# Fitting a nanobody to an antibiotic biosynthesis monooxygenase

A phenylalanine on a helix, with charged residues nearby, marks this site on an antibiotic biosynthesis monooxygenase from Gammaproteobacteria. All structures and binding effects here are computed, not measured.

Target: MASFFSGAFTLYAVILRTTVGDLNEEYSEALKRMKTLAFEQYKCLEFYSMMDGSRRIAISYWKNEDDILQWKNNTEHRQIQEKAKNSWYTSYNIQIVDIKREYSYTLPNKQS

Starting nanobody: QVQLVESGGGLVQAGGSLRLSCAASGFTFSSRYMYWYRQAPGKEREWVAAINSGGGDAEYADSVKGRFTISRDNAKNTVYLQMNSLKPEDTAVYYCYVFSSGEYWGQGTQVTVSA

Here is the predicted structure of the unmutated complex.
């Protein structure tokens, strides 16, 4: 790394898997707010979310565990999670993952 | 070596528009989220917008929602920030940012919004 400082590099993911019941516009706005909060205040690097029927997987990426902890402890985040547990989730599981290796590939565009 | 080069800043009257560009190289651009941050004089650098790798999902700081649009062109390795309805409080140096095995910032481009 010619121009980058060689300090420790770490990458973490938070994996949320949920089964949801009936959802509404309030749920959609709450998810948008949680993502905005993660990016704006807690330096979230990436945030992906997918639904398959009543199952949802959300994966967020972070440089360090302290940012995750602060995001989880944010008053607005806690209020949204409490609402989710009482109104939207029928089950959930959360994993904090230390990513050991990452590999990337993009297929080449058409070349002449 | 990751490089990010912003352009398109300038002086504009309140209510006006500007379009910022960030040319990126040295990493797999199409696989990464891209970001705009800004820093006003005497304030901490703050997040403005983020866009996912495919360009289909964008998030915005509350202060710019409805006025700013982030977009990207993966064929040109370029991310954009369209800024409409500009206000004096939008005055700042705007930075392009990516995390790709480390944090990388552009040099910044100055945006000045006069009353």
């Amino acid at each position: 790394m010619a121009s980058f400082f060689s300090g420790a590099f770490t990458l973490y993911a938070v994996i949320l898997r949920t089964t949801v019941g009936d959802l509404n516009e309030e749920y959609s706005e709450a998810l948008k707010r949680m993502k905005t909060l993660a990016f704006e205040q807690y330096k979230c690097l990436e945030f992906y979310s997918m639904m398959d029927g009543s199952r949802r997987i959300a994966i967020s990426y972070w440089k360090n565990e302290d940012d995750i902890l602060q995001w989880k402890n944010n008053t607005e985040h806690r209020q949204i999670q409490e609402k989710a547990k009482n109104s939207w989730y029928t089950s959930y599981n959360i994993q904090i993952v230390d990513i050991k290796r990452e590999y990337s590939y993009t297929l080449p565009n058409k070349q002449s | 070596q990751v490089q990010l080069v912003e352009s398109g800043g300038g002086l504009v009257q309140a209510g006006g528009s500007l379009r910022l560009s960030c040319a990126a190289s040295g990493f797999t651009f199409s696989s990464r989220y891209m970001y705009w941050y800004r820093q006003a004089p005497g304030k901490e650098r703050e997040w403005v917008a983020a866009i996912n790798s495919g360009g289909g999902d964008a998030e915005y700081a509350d202060s710019v929602k409805g006025r700013f649009t982030i977009s990207r062109d993966n064929a040109k390795n370029t991310v954009y920030l369209q800024m409409n309805s500009l206000k004096p409080e939008d005055t700042a140096v705007y930075y392009c940012y990516v995390f790709s095995s480390g944090e990388y910032w552009g040099q910044g481009t100055q945006v000045t919004v006069s009353a």

Numbering runs sequentially along each chain, not by an antibody scheme. Initially, binder Tyr33, Tyr35, Trp47, Ala50 and Glu59 surround that phenylalanine, target Phe39. Each mutant is made from the running best and compared with it.

## S30D, Y35E, F99Y

Problem: What do acids in CDR1 and an added hydroxyl in CDR3 do?

Solution: Predicted affinity is lower, and no reliable pose emerges. Binder Tyr35 lies against target Phe39 and Leu45, where a charge may be costly, though no substitution is isolated.

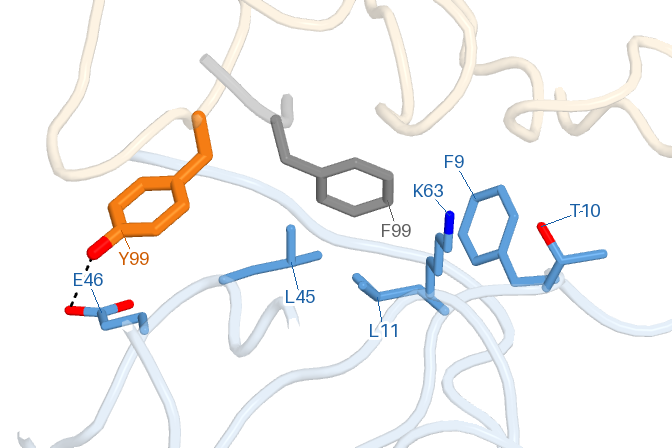
F99Y near target Thr10, Leu11, Leu45 and Lys63, with the old side chain gray, the new orange and target residues blue. Only one of the repeated predictions is pictured each time, with dashes for its possible hydrogen bonds; the text follows the consensus of the predictions, so the two can differ.

## S30T, A50L, S101W

Problem: Does extra bulk in every CDR help?

Solution: This mutant is less likely to bind, by the model, which cannot place it confidently. Leucine may crowd target Phe39, which the small binder Ala50 already meets.

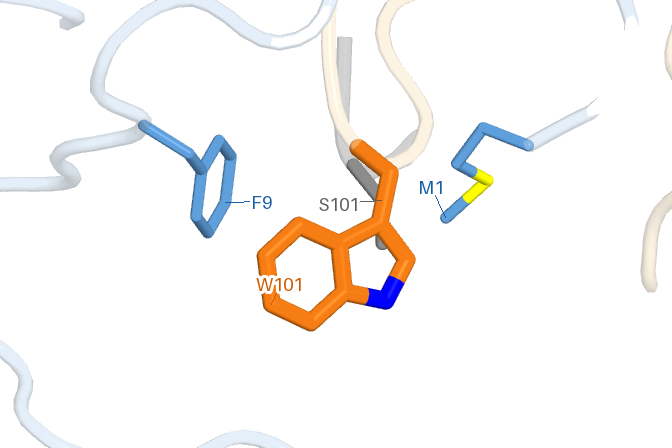
S101W, overlaid on the earlier pose, near target Met1 and Phe9.

## T28I, S31L, F99Y

Problem: How does a more hydrophobic CDR1 fare alongside a CDR3 tyrosine?

Solution: Predicted affinity is higher, making this the running best. Binder Thr28 only grazes target Thr106, whereas Ile28 rests against target Ser104 and Tyr105. Binder Tyr99 keeps the phenylalanine's contacts and adds a hydrogen bond to the target's Thr10 backbone. Either gain could contribute; binder Leu31 stays peripheral.

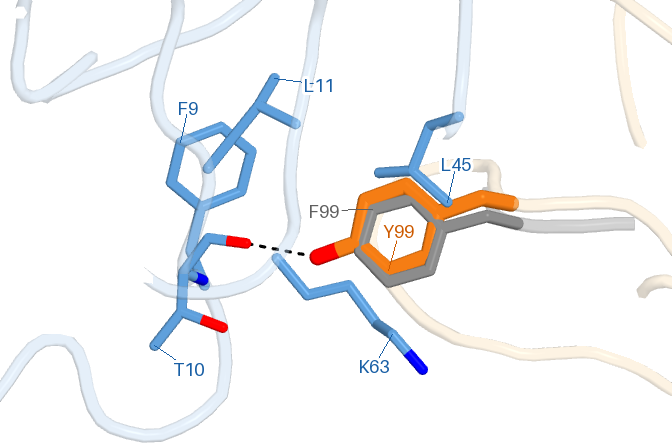
F99Y beside target Thr10, Leu11, Leu45 and Lys63.

## L31P, S53T, S101V

Problem: What follows from proline in CDR1 and branched residues in CDR2 and CDR3?

Solution: Predicted affinity falls, with no dependable pose. The replaced residues hardly reach the target, so contacts offer no explanation; proline may distort the loop.

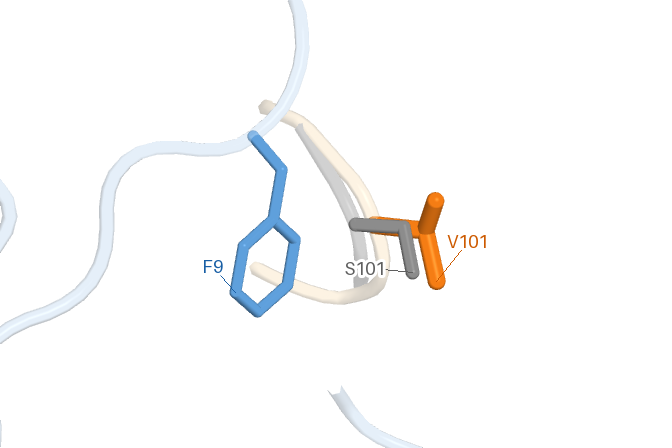
S101V, overlaid on the earlier pose, near target Phe9.

## N52S, S53I, G54F

Problem: Does a more hydrophobic CDR2 suit the site?

Solution: The model finds binding more likely, and all three substitutions carry forward. Binder Gly54 has no stable contact, but Phe54 lies against target Tyr48 and Met50, plausibly burying nonpolar surface. Binder Ser52 and Ile53 only brush that tyrosine.

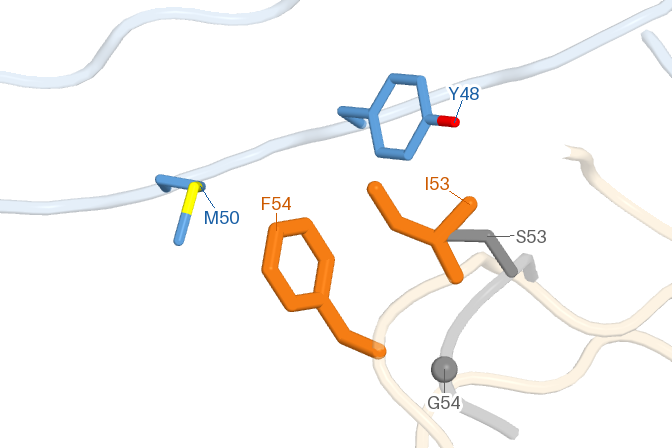
G54F and S53I beside target Tyr48 and Met50.

## A50I, Y99H, S101L

Problem: What if CDR2 gains isoleucine while CDR3 takes histidine and leucine?

Solution: Predicted affinity is far lower, and the pose is uncertain. Histidine may cover target Leu11 and Leu45 less well than binder Tyr99, and isoleucine may crowd target Phe39.

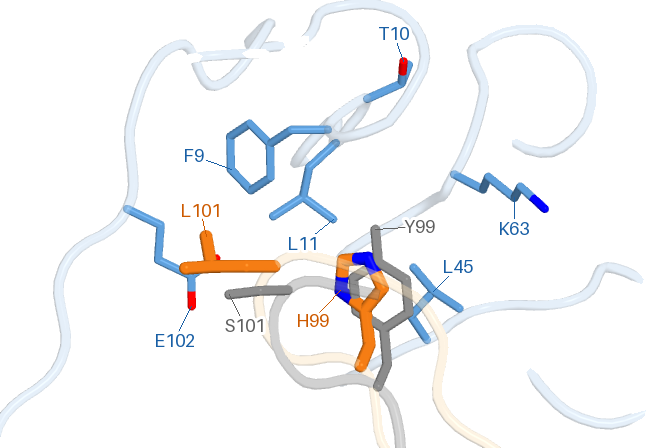
Y99H and S101L near target Phe9, Leu11, Leu45 and Glu102.

## Y33K, D57L, S101T

Problem: How do a new CDR1 charge, a removed CDR2 charge and a CDR3 threonine combine?

Solution: Binding is far less likely, by the model, with no trustworthy pose. The mutant gives up binder Tyr33's ring against target Phe39 and Tyr48, and binder Asp57's salt bridge to target Lys35. Either loss could matter.

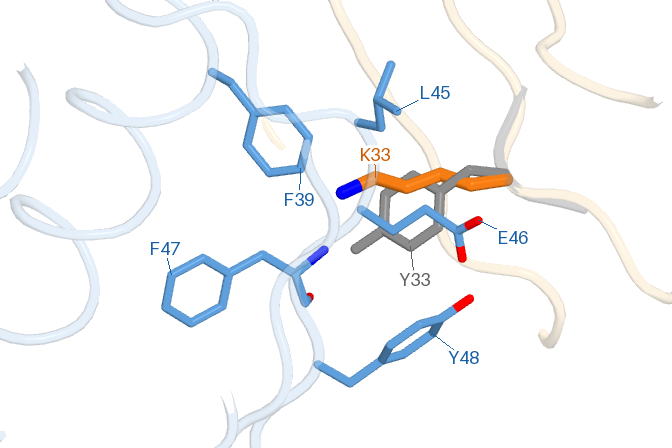
Y33K, overlaid on the earlier pose, near target Phe39, Glu46, Phe47 and Tyr48.

## Y33W, G102D

Problem: What comes of a larger CDR1 ring and a CDR3 acid?

Solution: Predicted affinity drops sharply. Binder Trp33 keeps the tyrosine's neighbors but trades its hydrogen bond to the target's Phe47 backbone for one to target Tyr48, which loses contact with binder Phe54. Binder Asp102 finds no steady partner. Exact fit may matter more here than ring size.

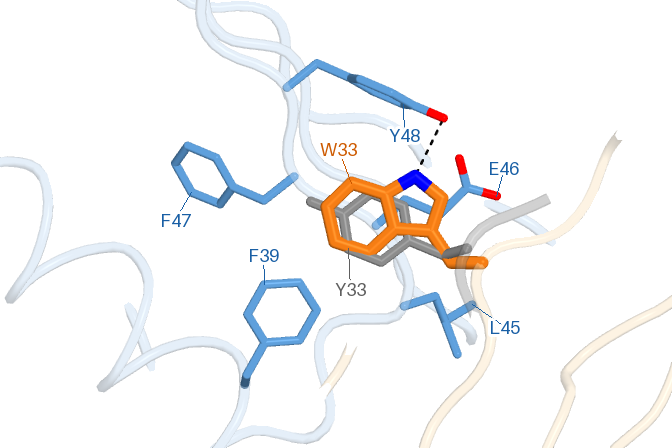
Y33W among target Phe39, Glu46, Phe47 and Tyr48.

## Y35T, S101M

Problem: What happens when a CDR1 side chain shrinks and one in CDR3 lengthens?

Solution: Predicted affinity is far higher, and this becomes the running best. Binder Thr35 gives up the tyrosine's contacts with target Phe39 and Leu45, including a hydrogen bond. However, binder Tyr97 now meets that leucine, and binder Tyr33 gains a backbone hydrogen bond to target Glu46. Binder Met101 lies along target Glu102, whereas serine only skims target Phe9. Removing a ring may let its neighbors settle, but neither substitution can be credited alone.

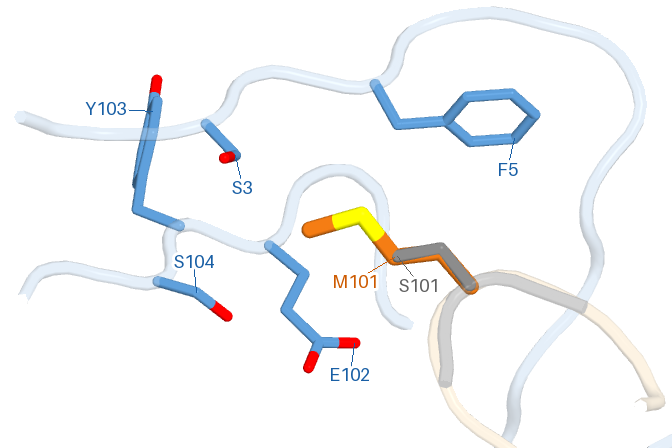
S101M near target Phe5, Glu102 and Tyr103.

## R32K, I53L, E59R

Problem: How does a CDR2 charge reversal fare with two conservative swaps?

Solution: Modelled affinity is lower. Binder Lys32 and Leu53 preserve their predecessors' contacts. Binder Arg59 loses the glutamate's salt bridges to target Lys32 and Lys35 and its hydrogen bond to target Thr36, suggesting that this positive helix face prefers an acid.

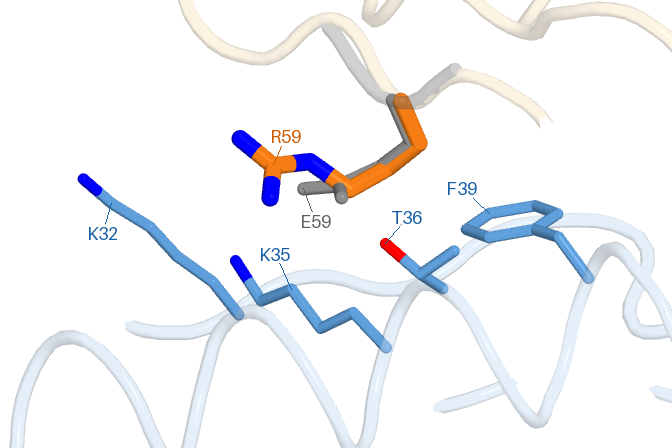
E59R beside target Lys32, Lys35, Thr36 and Phe39.

## I28H, S52Q, M101V

Problem: What do histidine in CDR1, glutamine in CDR2 and valine in CDR3 bring?

Solution: The mutant is less likely to bind, by the model. Binder His28 adds hydrogen bonds to target Tyr105 and Thr106, and binder Gln52 reaches target Tyr48. Binder Val101 meets target Phe5 instead of Glu102. These contacts do not readily explain the result, although new hydrogen bonds must repay the cost of shedding water.

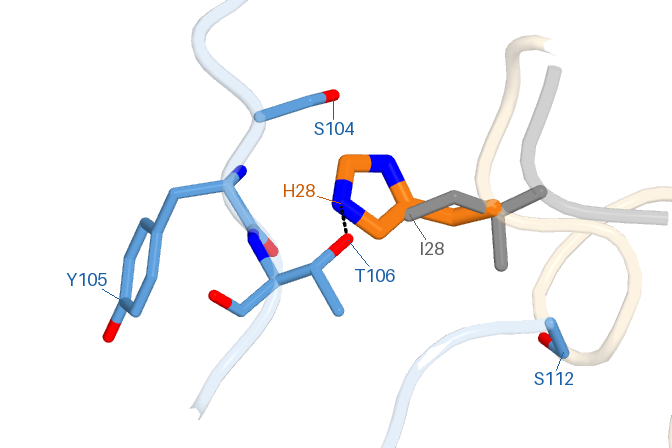
I28H beside target Ser104, Tyr105 and Thr106.

## D57E, E59Q, Y97G

Problem: What if one CDR2 acid lengthens, another turns neutral and CDR3 loses a ring?

Solution: Predicted affinity declines. Binder Glu57 still pairs with target Lys35, but binder Gln59 loses its salt bridges while retaining the hydrogen bond to target Thr36. Binder Gly97 gives up contact with target Leu45. Lost charge or lost packing could be responsible.

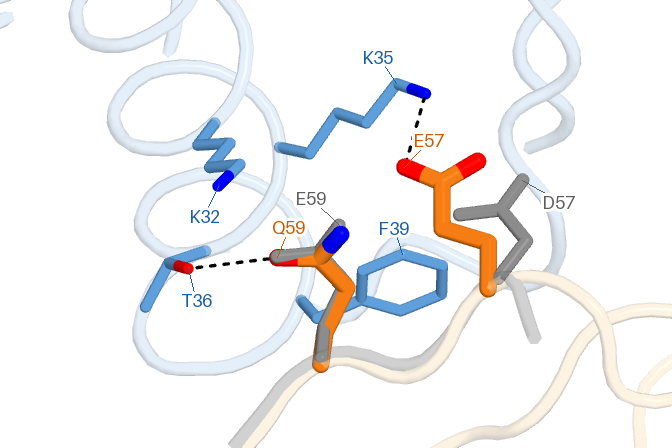
E59Q and D57E near target Lys32, Lys35 and Thr36.

## I53Y, Y97E, E103G

Problem: How does a new CDR2 ring combine with relocating an acid within CDR3?

Solution: The model rates binding less likely. Binder Tyr53 maintains contact with target Tyr48, but binder Glu97 leaves target Leu45, and binder Gly103 loses the salt bridge to target Lys63. The CDR3 losses seem the likelier cause.

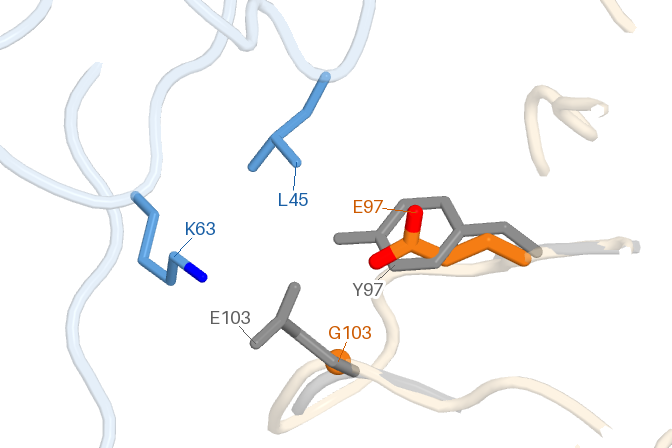
E103G and Y97E near target Leu45 and Lys63.

## M34L, I53R, F54Y

Problem: Does a more polar CDR2, with leucine in CDR1, help?

Solution: Computed affinity is far lower. Binder Arg53 only grazes target Tyr48, and binder Tyr54 loses steady contact with both Tyr48 and Met50. Binder position 34 has no stable contact either way. This patch appears to prefer nonpolar partners.

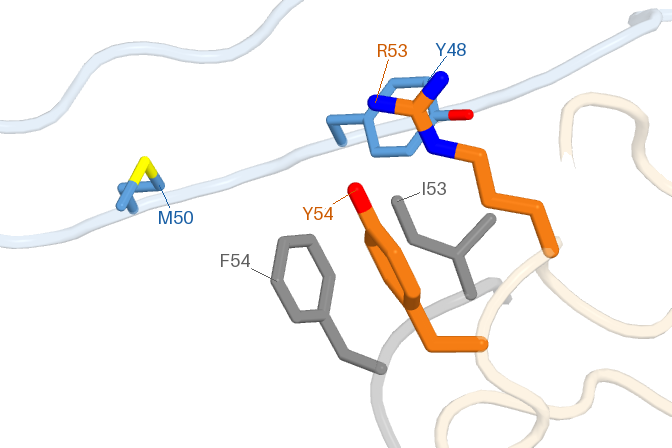
I53R and F54Y near target Tyr48 and Met50.

## R32Y, I53V, A58N

Problem: What if CDR1 trades a charge for a ring while CDR2 takes valine and asparagine?

Solution: Predicted affinity is lower. Binder Tyr32 replaces a salt bridge to target Glu102 with hydrogen bonds to target Glu102 and Ser104. Binder Val53 still meets target Tyr48, but binder Asn58 and Tyr33 lose backbone hydrogen bonds to target Lys32 and Glu46, respectively. The new bonds may not repay these losses.

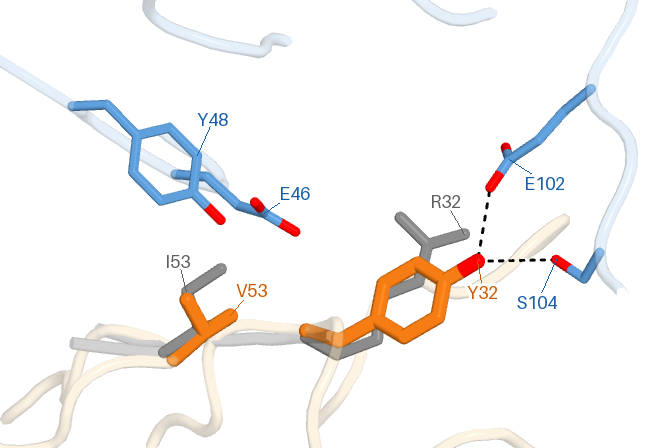
R32Y and I53V near target Tyr48, Glu102 and Ser104.

## Y33F, D57P, Y99D

Problem: What results from removing a CDR1 hydroxyl and adding CDR2 proline and CDR3 aspartate?

Solution: Binding becomes far less likely, by the model, and no pose is convincing. Plausible costs are binder Tyr33's hydrogen bond to the target's Phe47 backbone, the salt bridge to target Lys35, and aromatic cover for target Leu11 and Leu45.

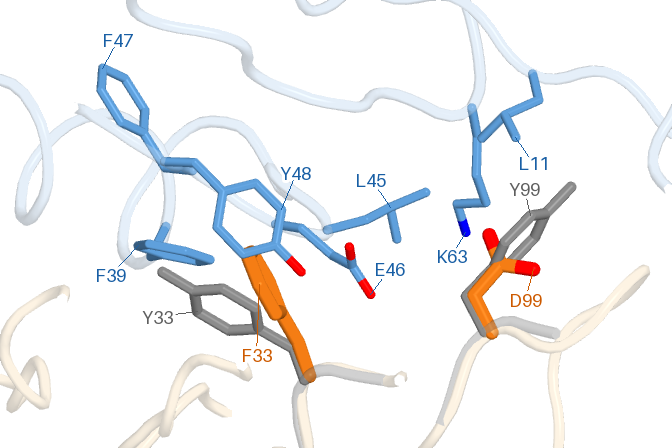
Y33F and Y99D, overlaid on the earlier pose, near target Leu11, Phe39, Leu45 and Phe47.

## I28F, S52A, D57M

Problem: How do a CDR1 ring and nonpolar CDR2 substitutions fare?

Solution: Predicted affinity falls steeply. Binder Phe28 exchanges target Tyr105 for Ser3 and Thr106, and binder Ala52 has no lasting contact. Binder Met57 cannot form the aspartate's salt bridge to target Lys35, while binder Ala58 and Glu59 lose their bonds to target Lys32. Disruption along this helix may explain the drop.

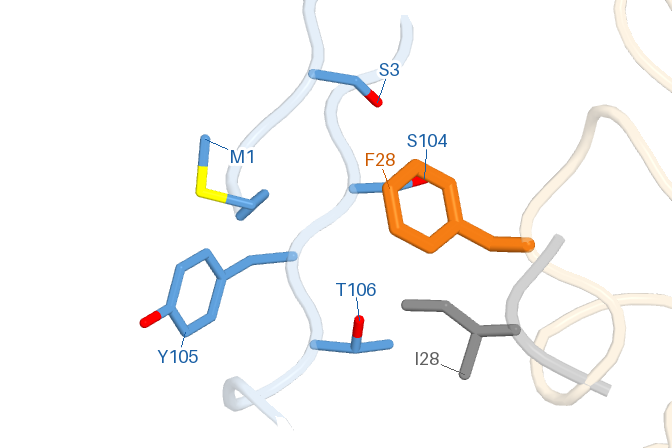
I28F near target Ser3, Ser104, Tyr105 and Thr106.

## What the target wants

The overall best carries T28I, S31L, Y35T, N52S, S53I, G54F, F99Y and S101M. Its interface is confidently modelled, and its predicted affinity is far higher than the starting nanobody's.

Final nanobody: QVQLVESGGGLVQAGGSLRLSCAASGFIFSLRYMTWYRQAPGKEREWVAAISIFGGDAEYADSVKGRFTISRDNAKNTVYLQMNSLKPEDTAVYYCYVYSMGEYWGQGTQVTVSA

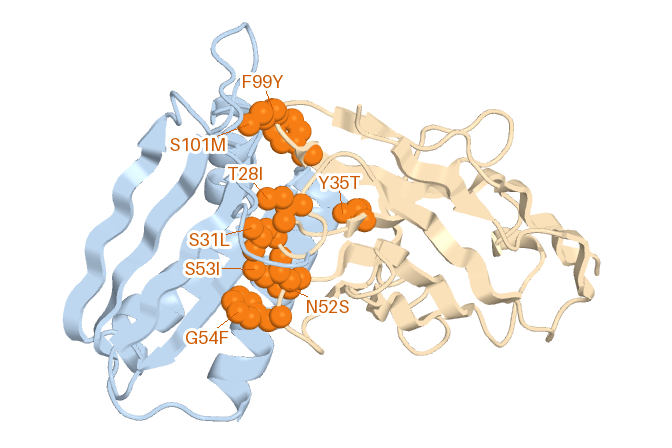
The final complex, with the target pale blue, the binder pale orange and side chains that differ from the start as orange spheres.

Because substitutions come in groups, individual preferences remain inferences. The predictions favor tyrosine at binder position 33, with its ring against target Phe39 and its hydroxyl bonded to the target's Phe47 backbone, supported by binder Trp47 and a small Ala50. Around this center they favor hydrophobic cover: binder Ile28 on target Tyr105, binder Ile53 and Phe54 on the target's Tyr48–Met50 patch, and binder Tyr97 and Tyr99 on target Leu45. Binder Thr35 and Met101 are favored as a pair.

The predictions also favor complementary charges: binder Asp57 and Glu59 facing the target's helix lysines, binder Arg32 facing target Glu102, and binder Glu103 facing target Lys63. They argue against removing these charges, replacing binder Tyr33, enlarging binder Ala50 or placing charges against the nonpolar patches.